# A nanobody against a DUF493 protein

A leucine at the very end of the target chain marks this binding site, with strands, helices and loops gathered around it. The target is a DUF493 domain-containing protein from a Flavobacteriales bacterium, and the binder is a nanobody. All structures and outcomes here are model predictions, not experimental results.

Target sequence: MDKYKGLKEKLSKQEFPCKYMFKFIITQAKLVELNPYFKDAQIKTKPSSKGTYISFTAVVIAVSADEIIERYKSLSHIEGLISL

Starting binder: QVQLQESGGGLVQAGGSLRLSCAAAGRTSIFSAMGWFRQAPGKEREFVGTMSLSLGITYYADSVKGRFIISRDNAKNTVYLQMNSLKPEDTAVYYCAAYPLPPPTLDIEVYWGQGTQVTVSS

Predicted structure:
């Protein structure tokens, strides 16, 4: 039932601190909800040619697996977020 | 070339359940996420939920949280949408979507299935 079990297992083998890349697809209208969660990150965005979607990439220096997992959990209220 | 085929739609009474399947064929190894959208007559296509194929992380629309569950099989070429506690408002054509990891120089490309009708009677 823990939807983060797979990620937790992968991260249990990772040495910290490390660079971690979050990749999402989201609409332009929802980008404002996403940005505050990544103010500590190197952010790149690329809109689709039609402007409907944004490819959002954020690279952080993560100090623990829990930090990464909590970041994903904190985003669960953003409708239309697609995690790559 | 990629093909997505939805199945499992139908007519169900309010409060009932349905399980939709989306089978992916072709070069499916390029997908990093799969998900579900729906479109009711006269309305815009609406996000339902997604699953990261590499991470297993899921996100849902508020209107379906706690009622709909996305899962996949071990073969990683089929995703499911378990729809519980169905309401008349869930009536729509449900589309499977798949997302390759976009290279930096290319546009975002979303692959869509043909859709499967779900009708929830009161």
């Amino acid at each position: 039932m823990d939807k983060y079990k797979g990620l937790k297992e992968k991260l249990s083998k990772q040495e910290f601190p490390c660079k971690y890349m979050f990749k999402f697809i989201i609409t332009q209208a929802k980008l404002v909800e996403l940005n505050p969660y990544f103010k500590d990150a190197q952010i790149k965005t690329k809109p689709s040619s039609k402007g409907t979607y944004i490819s959002f990439t954020a690279v952080v220096i993560a100090v623990s697996a829990d930090e990464i997992i909590e970041r994903y959990k904190s985003l669960s209220h953003i409708e239309g977020l697609i995690s790559l | 070339q990629v093909q997505l085929q939805e199945s499992g739609g139908g007519l169900v009474q309010a409060g009932g359940s349905l399980r939709l399947s989306c089978a992916a064929a072709g070069r499916t190894s390029i997908f990093s996420a799969m998900g579900w959208f729906r479109q009711a007559p006269g309305k815009e296509r609406e996000f339902v939920g997604t699953m990261s194929l590499s991470l297993g992380i899921t996100y849902y629309a508020d209107s379906v949280k706690g009622r709909f569950i996305i899962s996949r099989d071990n073969a990683k070429n089929t995703v499911y949408l378990q729809m519980n506690s169905l309401k008349p408002e869930d009536t729509a054509v449900y589309y499977c979507a798949a997302y390759p990891l976009p290279p930096p120089t290319l546009d975002i490309e979303v692959y869509w299935g043909q859709g499967t009708q779900v009708t929830v009677s009161s």

Numbering runs sequentially along each chain, without an antibody scheme.

## CDR2 and CDR3 across the site

How does affinity fare when the binder takes leucine in place of Ser52, aspartate in place of Thr58 and serine in place of Tyr99? It is predicted to fall sharply, so the start remains the working design. Originally, Ser52 rests against target Ser83, Thr58 makes a backbone hydrogen bond with target Lys3, and Tyr99 covers target Ile25 and Ile82. The variant cannot be placed reliably. Uncovering the isoleucines may hurt, but no substitution can be singled out.

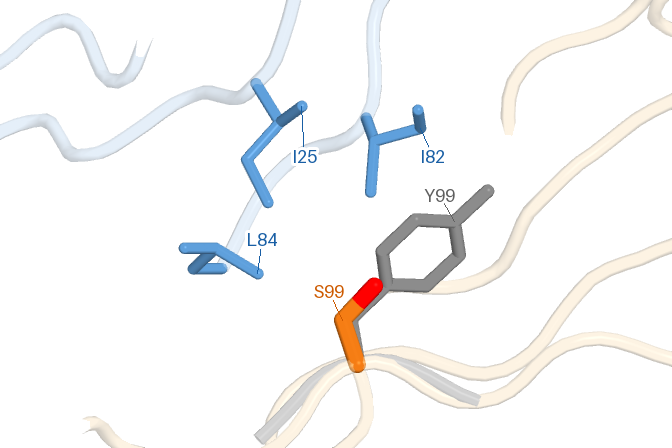
Serine (orange) in place of binder Tyr99 (gray), overlaid on the earlier pose, with target Ile25, Ile82 and Leu84 (blue). These views use one predicted model apiece and draw its polar contacts as dashes; the description keeps to bonds found in a majority of the models.

What happens with asparagine in place of Ser52, aspartate in place of Tyr59 and alanine in place of Leu106? Predicted affinity rises, and all three enter the working design. Asn52 adds a hydrogen bond to the backbone of target Ser83. Asp59 gives up tyrosine's contacts around target Tyr72, Leu75 and Ser76 for bonds to the backbone of target Gly80 and Leu81. Ala106 loses a backbone bond to target Lys46. The new bonds may outweigh the losses, though individual contributions are unresolved.

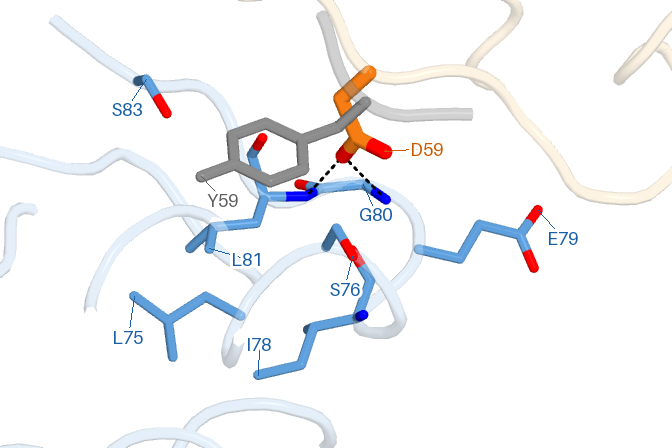
Aspartate in place of binder Tyr59, with target Leu75, Ser76, Gly80 and Leu81.

Is it true that tryptophan in place of Thr58, isoleucine in place of Ala106 and serine in place of Asp107 loosen binding? True; predicted binding is far weaker. Trp58 keeps the backbone bond and lies against target Met1 and Lys3, while binder positions 106 and 107 still only graze the target. Binder Asp59 loses its bonds to target Gly80 and Leu81, suggesting a disturbance beyond the substituted positions.

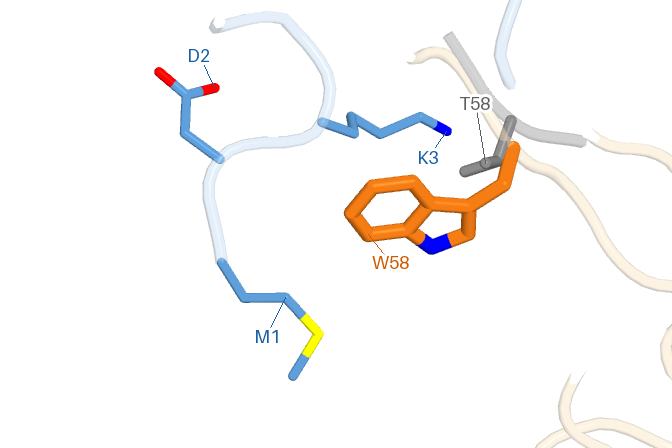
Tryptophan in place of binder Thr58, with target Met1, Asp2 and Lys3.

Is asparagine in place of Ile108 positive, negative or null for affinity? Negative, the prediction says. Isoleucine nestles against target Ile25 and Ser55, whereas asparagine holds no lasting contact. A polar amide probably suits this partly hydrophobic strand surface poorly.

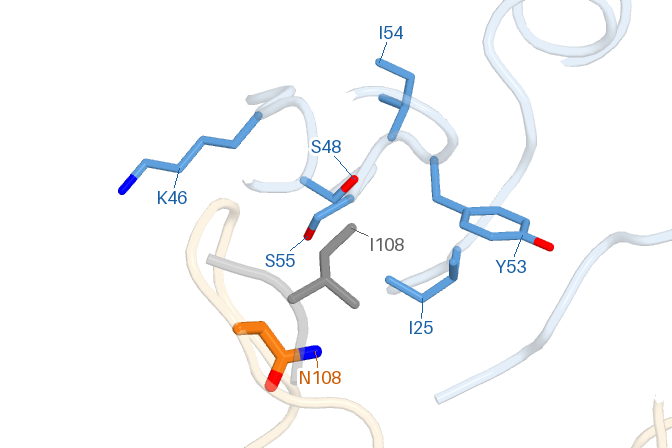
Asparagine in place of binder Ile108, with target Ile25, Tyr53 and Ser55.

What does alanine in place of Ser54 do? Computed affinity holds steady, and serine stays. Either residue only brushes target Lys10, so the hydroxyl seems dispensable. A salt bridge appears between binder Asp107 and target Lys46, without evident benefit.

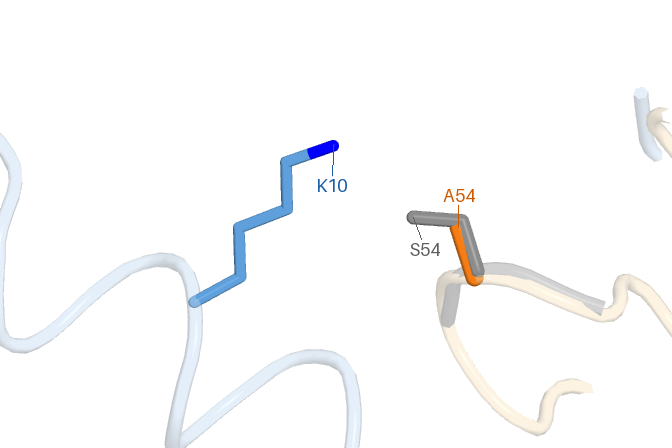
Alanine in place of binder Ser54, with target Lys10.

## The isoleucine patch and the target's amino terminus

True or false: valine in place of Met34 with phenylalanine in place of Tyr99 weakens binding? False; modelled binding is tighter, and both are carried forward. Position 34 has no stable target contact before or after. Phe99 still covers target Ile25 and Ile82 but leaves Leu84. Binder Phe47 reaches target Ile82, binder Asn52 bonds to the backbone of target Leu84, and binder Asp59 trades its backbone partners for a salt bridge with target Lys3. A ring without a hydroxyl may suit the greasy patch, though Val34 could contribute indirectly.

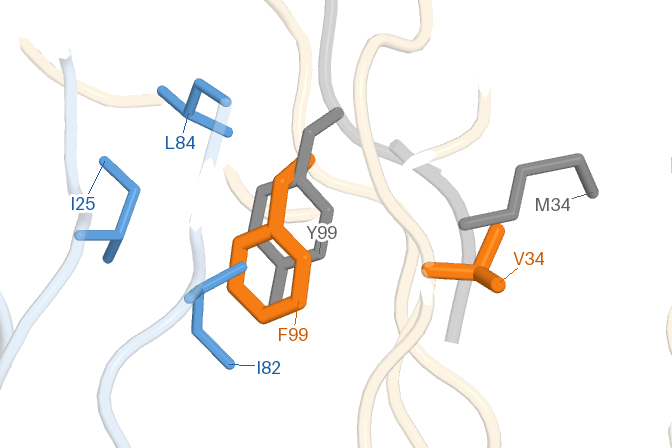
Phenylalanine and valine in place of binder Tyr99 and Met34, with target Ile25, Ile82 and Leu84.

Does arginine in place of Gly56 help, hurt or do nothing? The predicted effect is null, and glycine stays. Both merely skim target Lys3, so the long side chain apparently finds no partner.

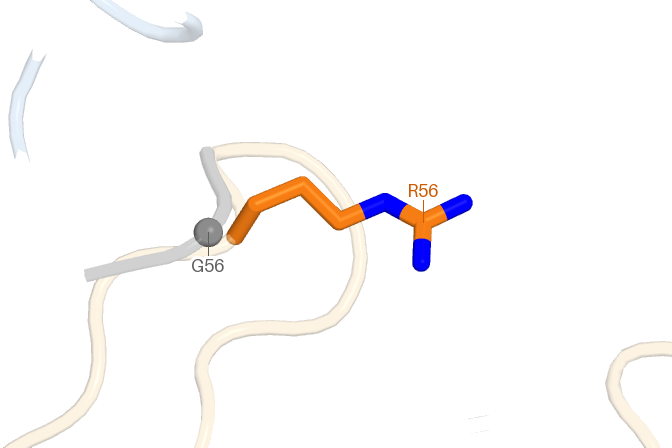
Arginine in place of binder Gly56, with no target residue near enough to draw.

What follows from tyrosine in place of Thr58 and valine in place of Pro102? Expected affinity falls. Val102 gains a backbone bond to target Lys23, but Tyr58 loses the one to target Lys3. Binder Phe47, Asn52 and Leu55 also lose contacts with target Ile82, Leu84 and Leu7, respectively. These scattered losses plausibly outweigh the gain.

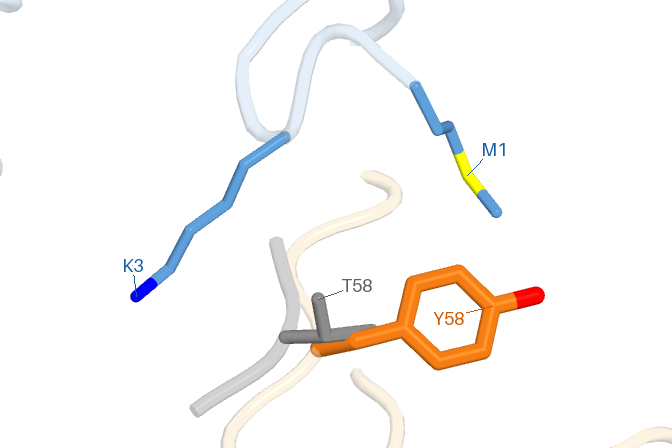
Tyrosine in place of binder Thr58, with target Met1 and Lys3.

Is it true that methionine in place of Phe99, isoleucine in place of Pro100 and glutamate in place of Asp107 weaken binding? True, and by a wide predicted margin. In the working design, Phe99 covers the target's isoleucines, Pro100 lies near target Leu84, and Asp107 pairs with target Lys46. The variant has no dependable docked arrangement, so blaming the lost ring or a more flexible CDR3 is conjecture.

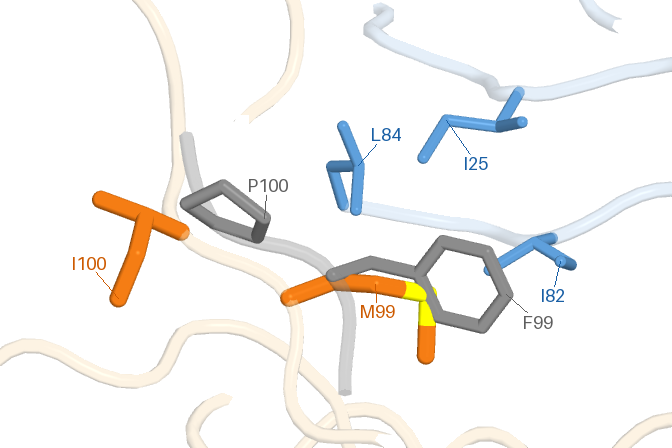
Methionine and isoleucine in place of binder Phe99 and Pro100, with target Ile25, Ile82 and Leu84.

How does tyrosine in place of Thr58 rate on its own? Negative for predicted affinity. The backbone bond to target Lys3 survives this time, yet binder Phe47 and Leu55 again part from target Ile82 and Leu7. A bulky aromatic here may shift how the binder sits, which also fits the earlier tryptophan design.

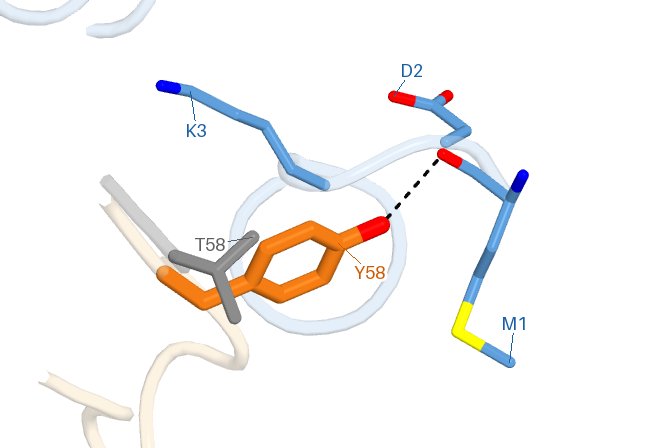
Tyrosine in place of binder Thr58, with target Met1, Asp2 and Lys3.

## The serine loop and the helix beside CDR2

What happens with isoleucine in place of Asp107? Modelled affinity is about level, and aspartate stays. The salt bridge to target Lys46 disappears, while isoleucine leans on target Ser48 and Ser49. Either the charge pair is worth little or the added contact compensates.

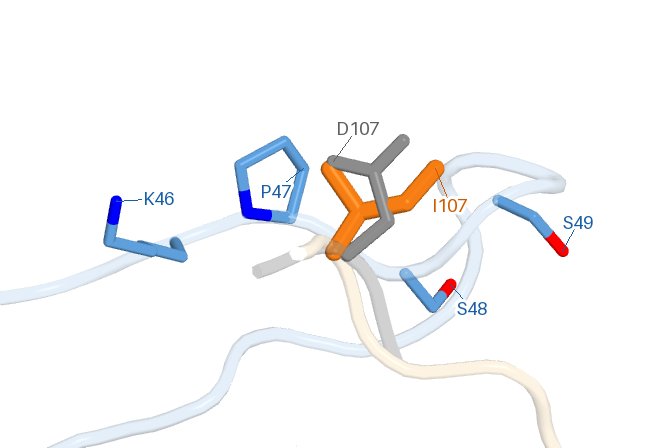
Isoleucine in place of binder Asp107, with target Lys46, Ser48 and Ser49.

True or false: tyrosine in place of Asp59 loosens binding? False; predicted binding tightens, and the original tyrosine rejoins the working design. It gives up the salt bridge to target Lys3, bonds to the backbone of target Tyr72 and lies across target Leu75, Ser76 and Leu81. Binder Asn52 and Leu55 also gain contacts with target Ser83 and Tyr72. The leucine-lined surface appears to prefer a ring with a polar tip, so the earlier gain probably came despite Asp59.

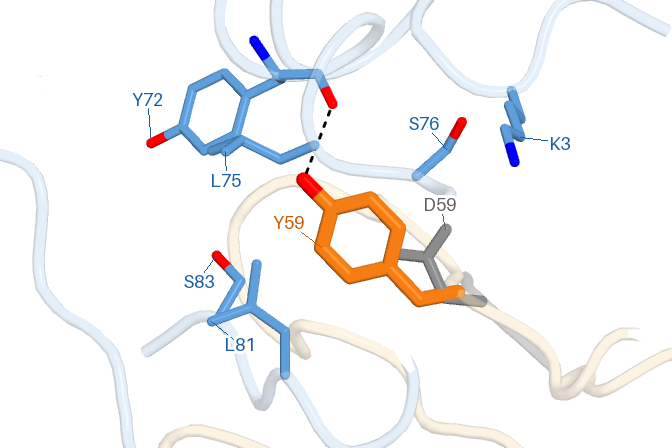
Tyrosine in place of binder Asp59, with target Lys3, Tyr72, Leu75, Ser76 and Leu81.

## The target's carboxyl terminus and the rim

Is lysine in place of Ser32 positive, negative or null? Null, as computed, and serine stays. Both touch target Leu84, and the added charge forms no new bond.

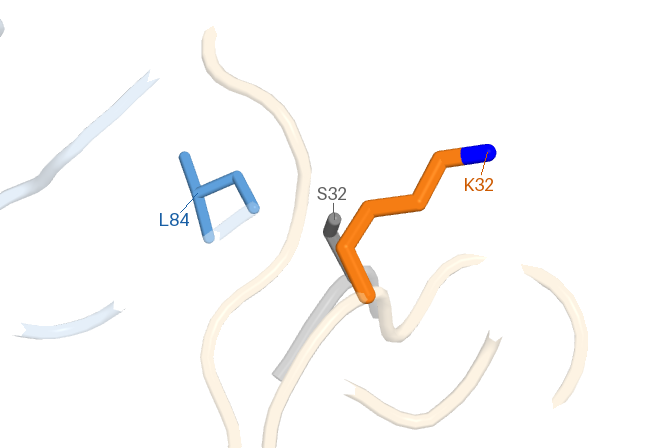
Lysine in place of binder Ser32, with target Leu84.

What does valine in place of Asn52 do to affinity? The prediction drops steeply. Asparagine hydrogen-bonds to the side chain of target Ser83 and the backbone of target Ser83 and Leu84. No trustworthy complex emerges for valine, whose branched, nonpolar side chain cannot make those bonds and may leave polar groups unsatisfied.

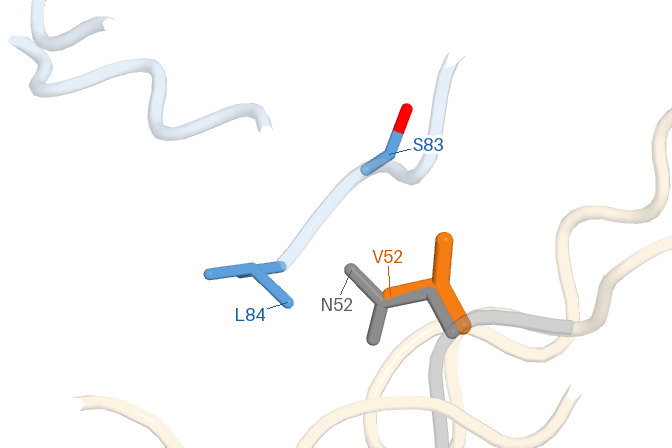
Valine in place of binder Asn52, with target Ser83 and Leu84.

Is it true that lysine in place of Ser32, leucine in place of Thr58 and arginine in place of Pro104 weaken binding? False; predicted binding is roughly equal, and none is kept. Lys32 still meets target Leu84, and Leu58 rests against target Lys3 instead of bonding to it. Arg104 retains the backbone bond to target Lys46 but approaches the like charge of target Lys44. The effects may be small or may cancel.

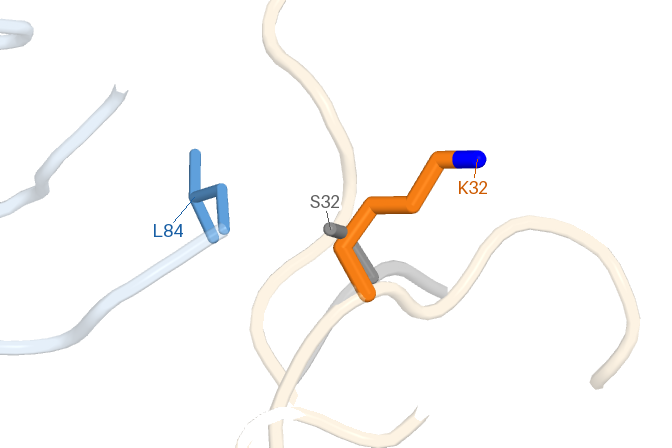
Lysine in place of binder Ser32, beside target Leu84.

How does alanine in place of Ser54 rate in the present working design? The prediction is null again, and serine stays. Contact with target Lys10 remains marginal. Binder Phe47 and Leu55 slip from target Ile82 and Tyr72 at no clear cost, a caution against explaining outcomes by such losses alone.

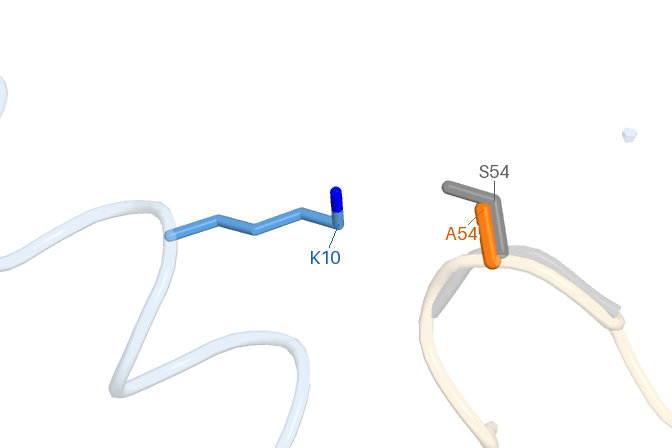
Alanine in place of binder Ser54, beside target Lys10.

What happens with serine in place of Asn52 and aspartate in place of Ala106? Predicted affinity falls. Ser52 touches target Ser83 without asparagine's hydrogen bonds, and Asp106 loses the backbone bond that alanine now makes with target Lys46, forming no salt bridge in return. Either loss could be responsible.

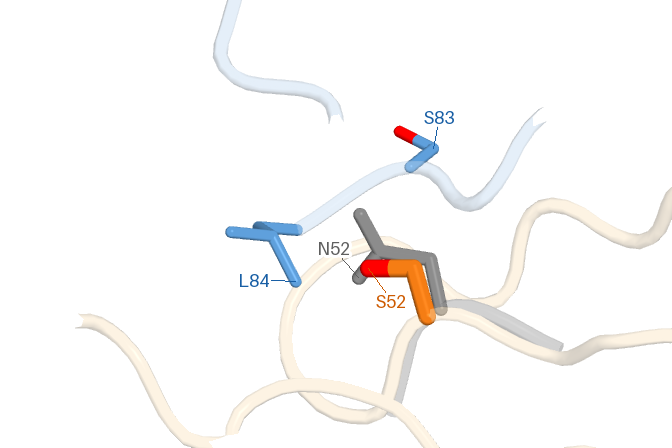
Serine in place of binder Asn52, with target Ser83 and Leu84.

## The whole interface

The best design carries Val34, Asn52, Phe99 and Ala106 as its changes from the start, and is predicted to bind far better.

Final binder: QVQLQESGGGLVQAGGSLRLSCAAAGRTSIFSAVGWFRQAPGKEREFVGTMNLSLGITYYADSVKGRFIISRDNAKNTVYLQMNSLKPEDTAVYYCAAFPLPPPTADIEVYWGQGTQVTVSS

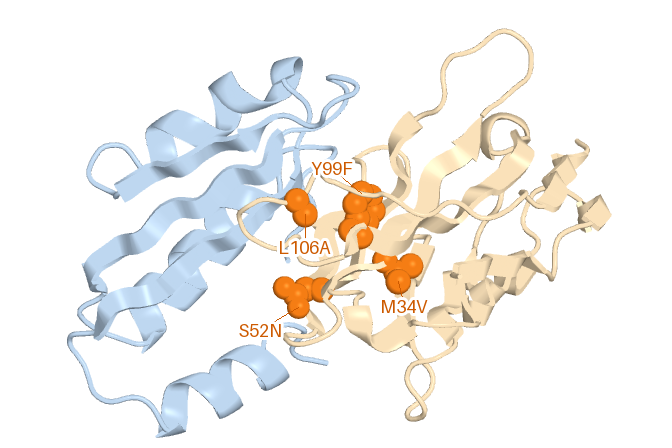
The final complex, with the target pale blue, the binder pale orange and side chains that differ from the start as orange spheres.

The predictions favor a binder with asparagine at 52 to hydrogen-bond with the target's tail, and tyrosine at 59 to cover target Leu75 and Leu81. They favor hydrophobic cover for target Ile25 and Ile82, supplied by binder Ile108 and a ring at 99, where phenylalanine's advantage is seen only alongside Val34. Binder residues 104 to 106 hold target Lys46 through backbone bonds, while positions 32, 54, 56 and 107 tolerate the single substitutions tried.

The predictions argue against nonpolar branched residues at binder position 52, large aromatics at 58, aspartate at 59 and a polar amide at 108. Removing the ring at 99 also looks risky, although it is tested only in combination.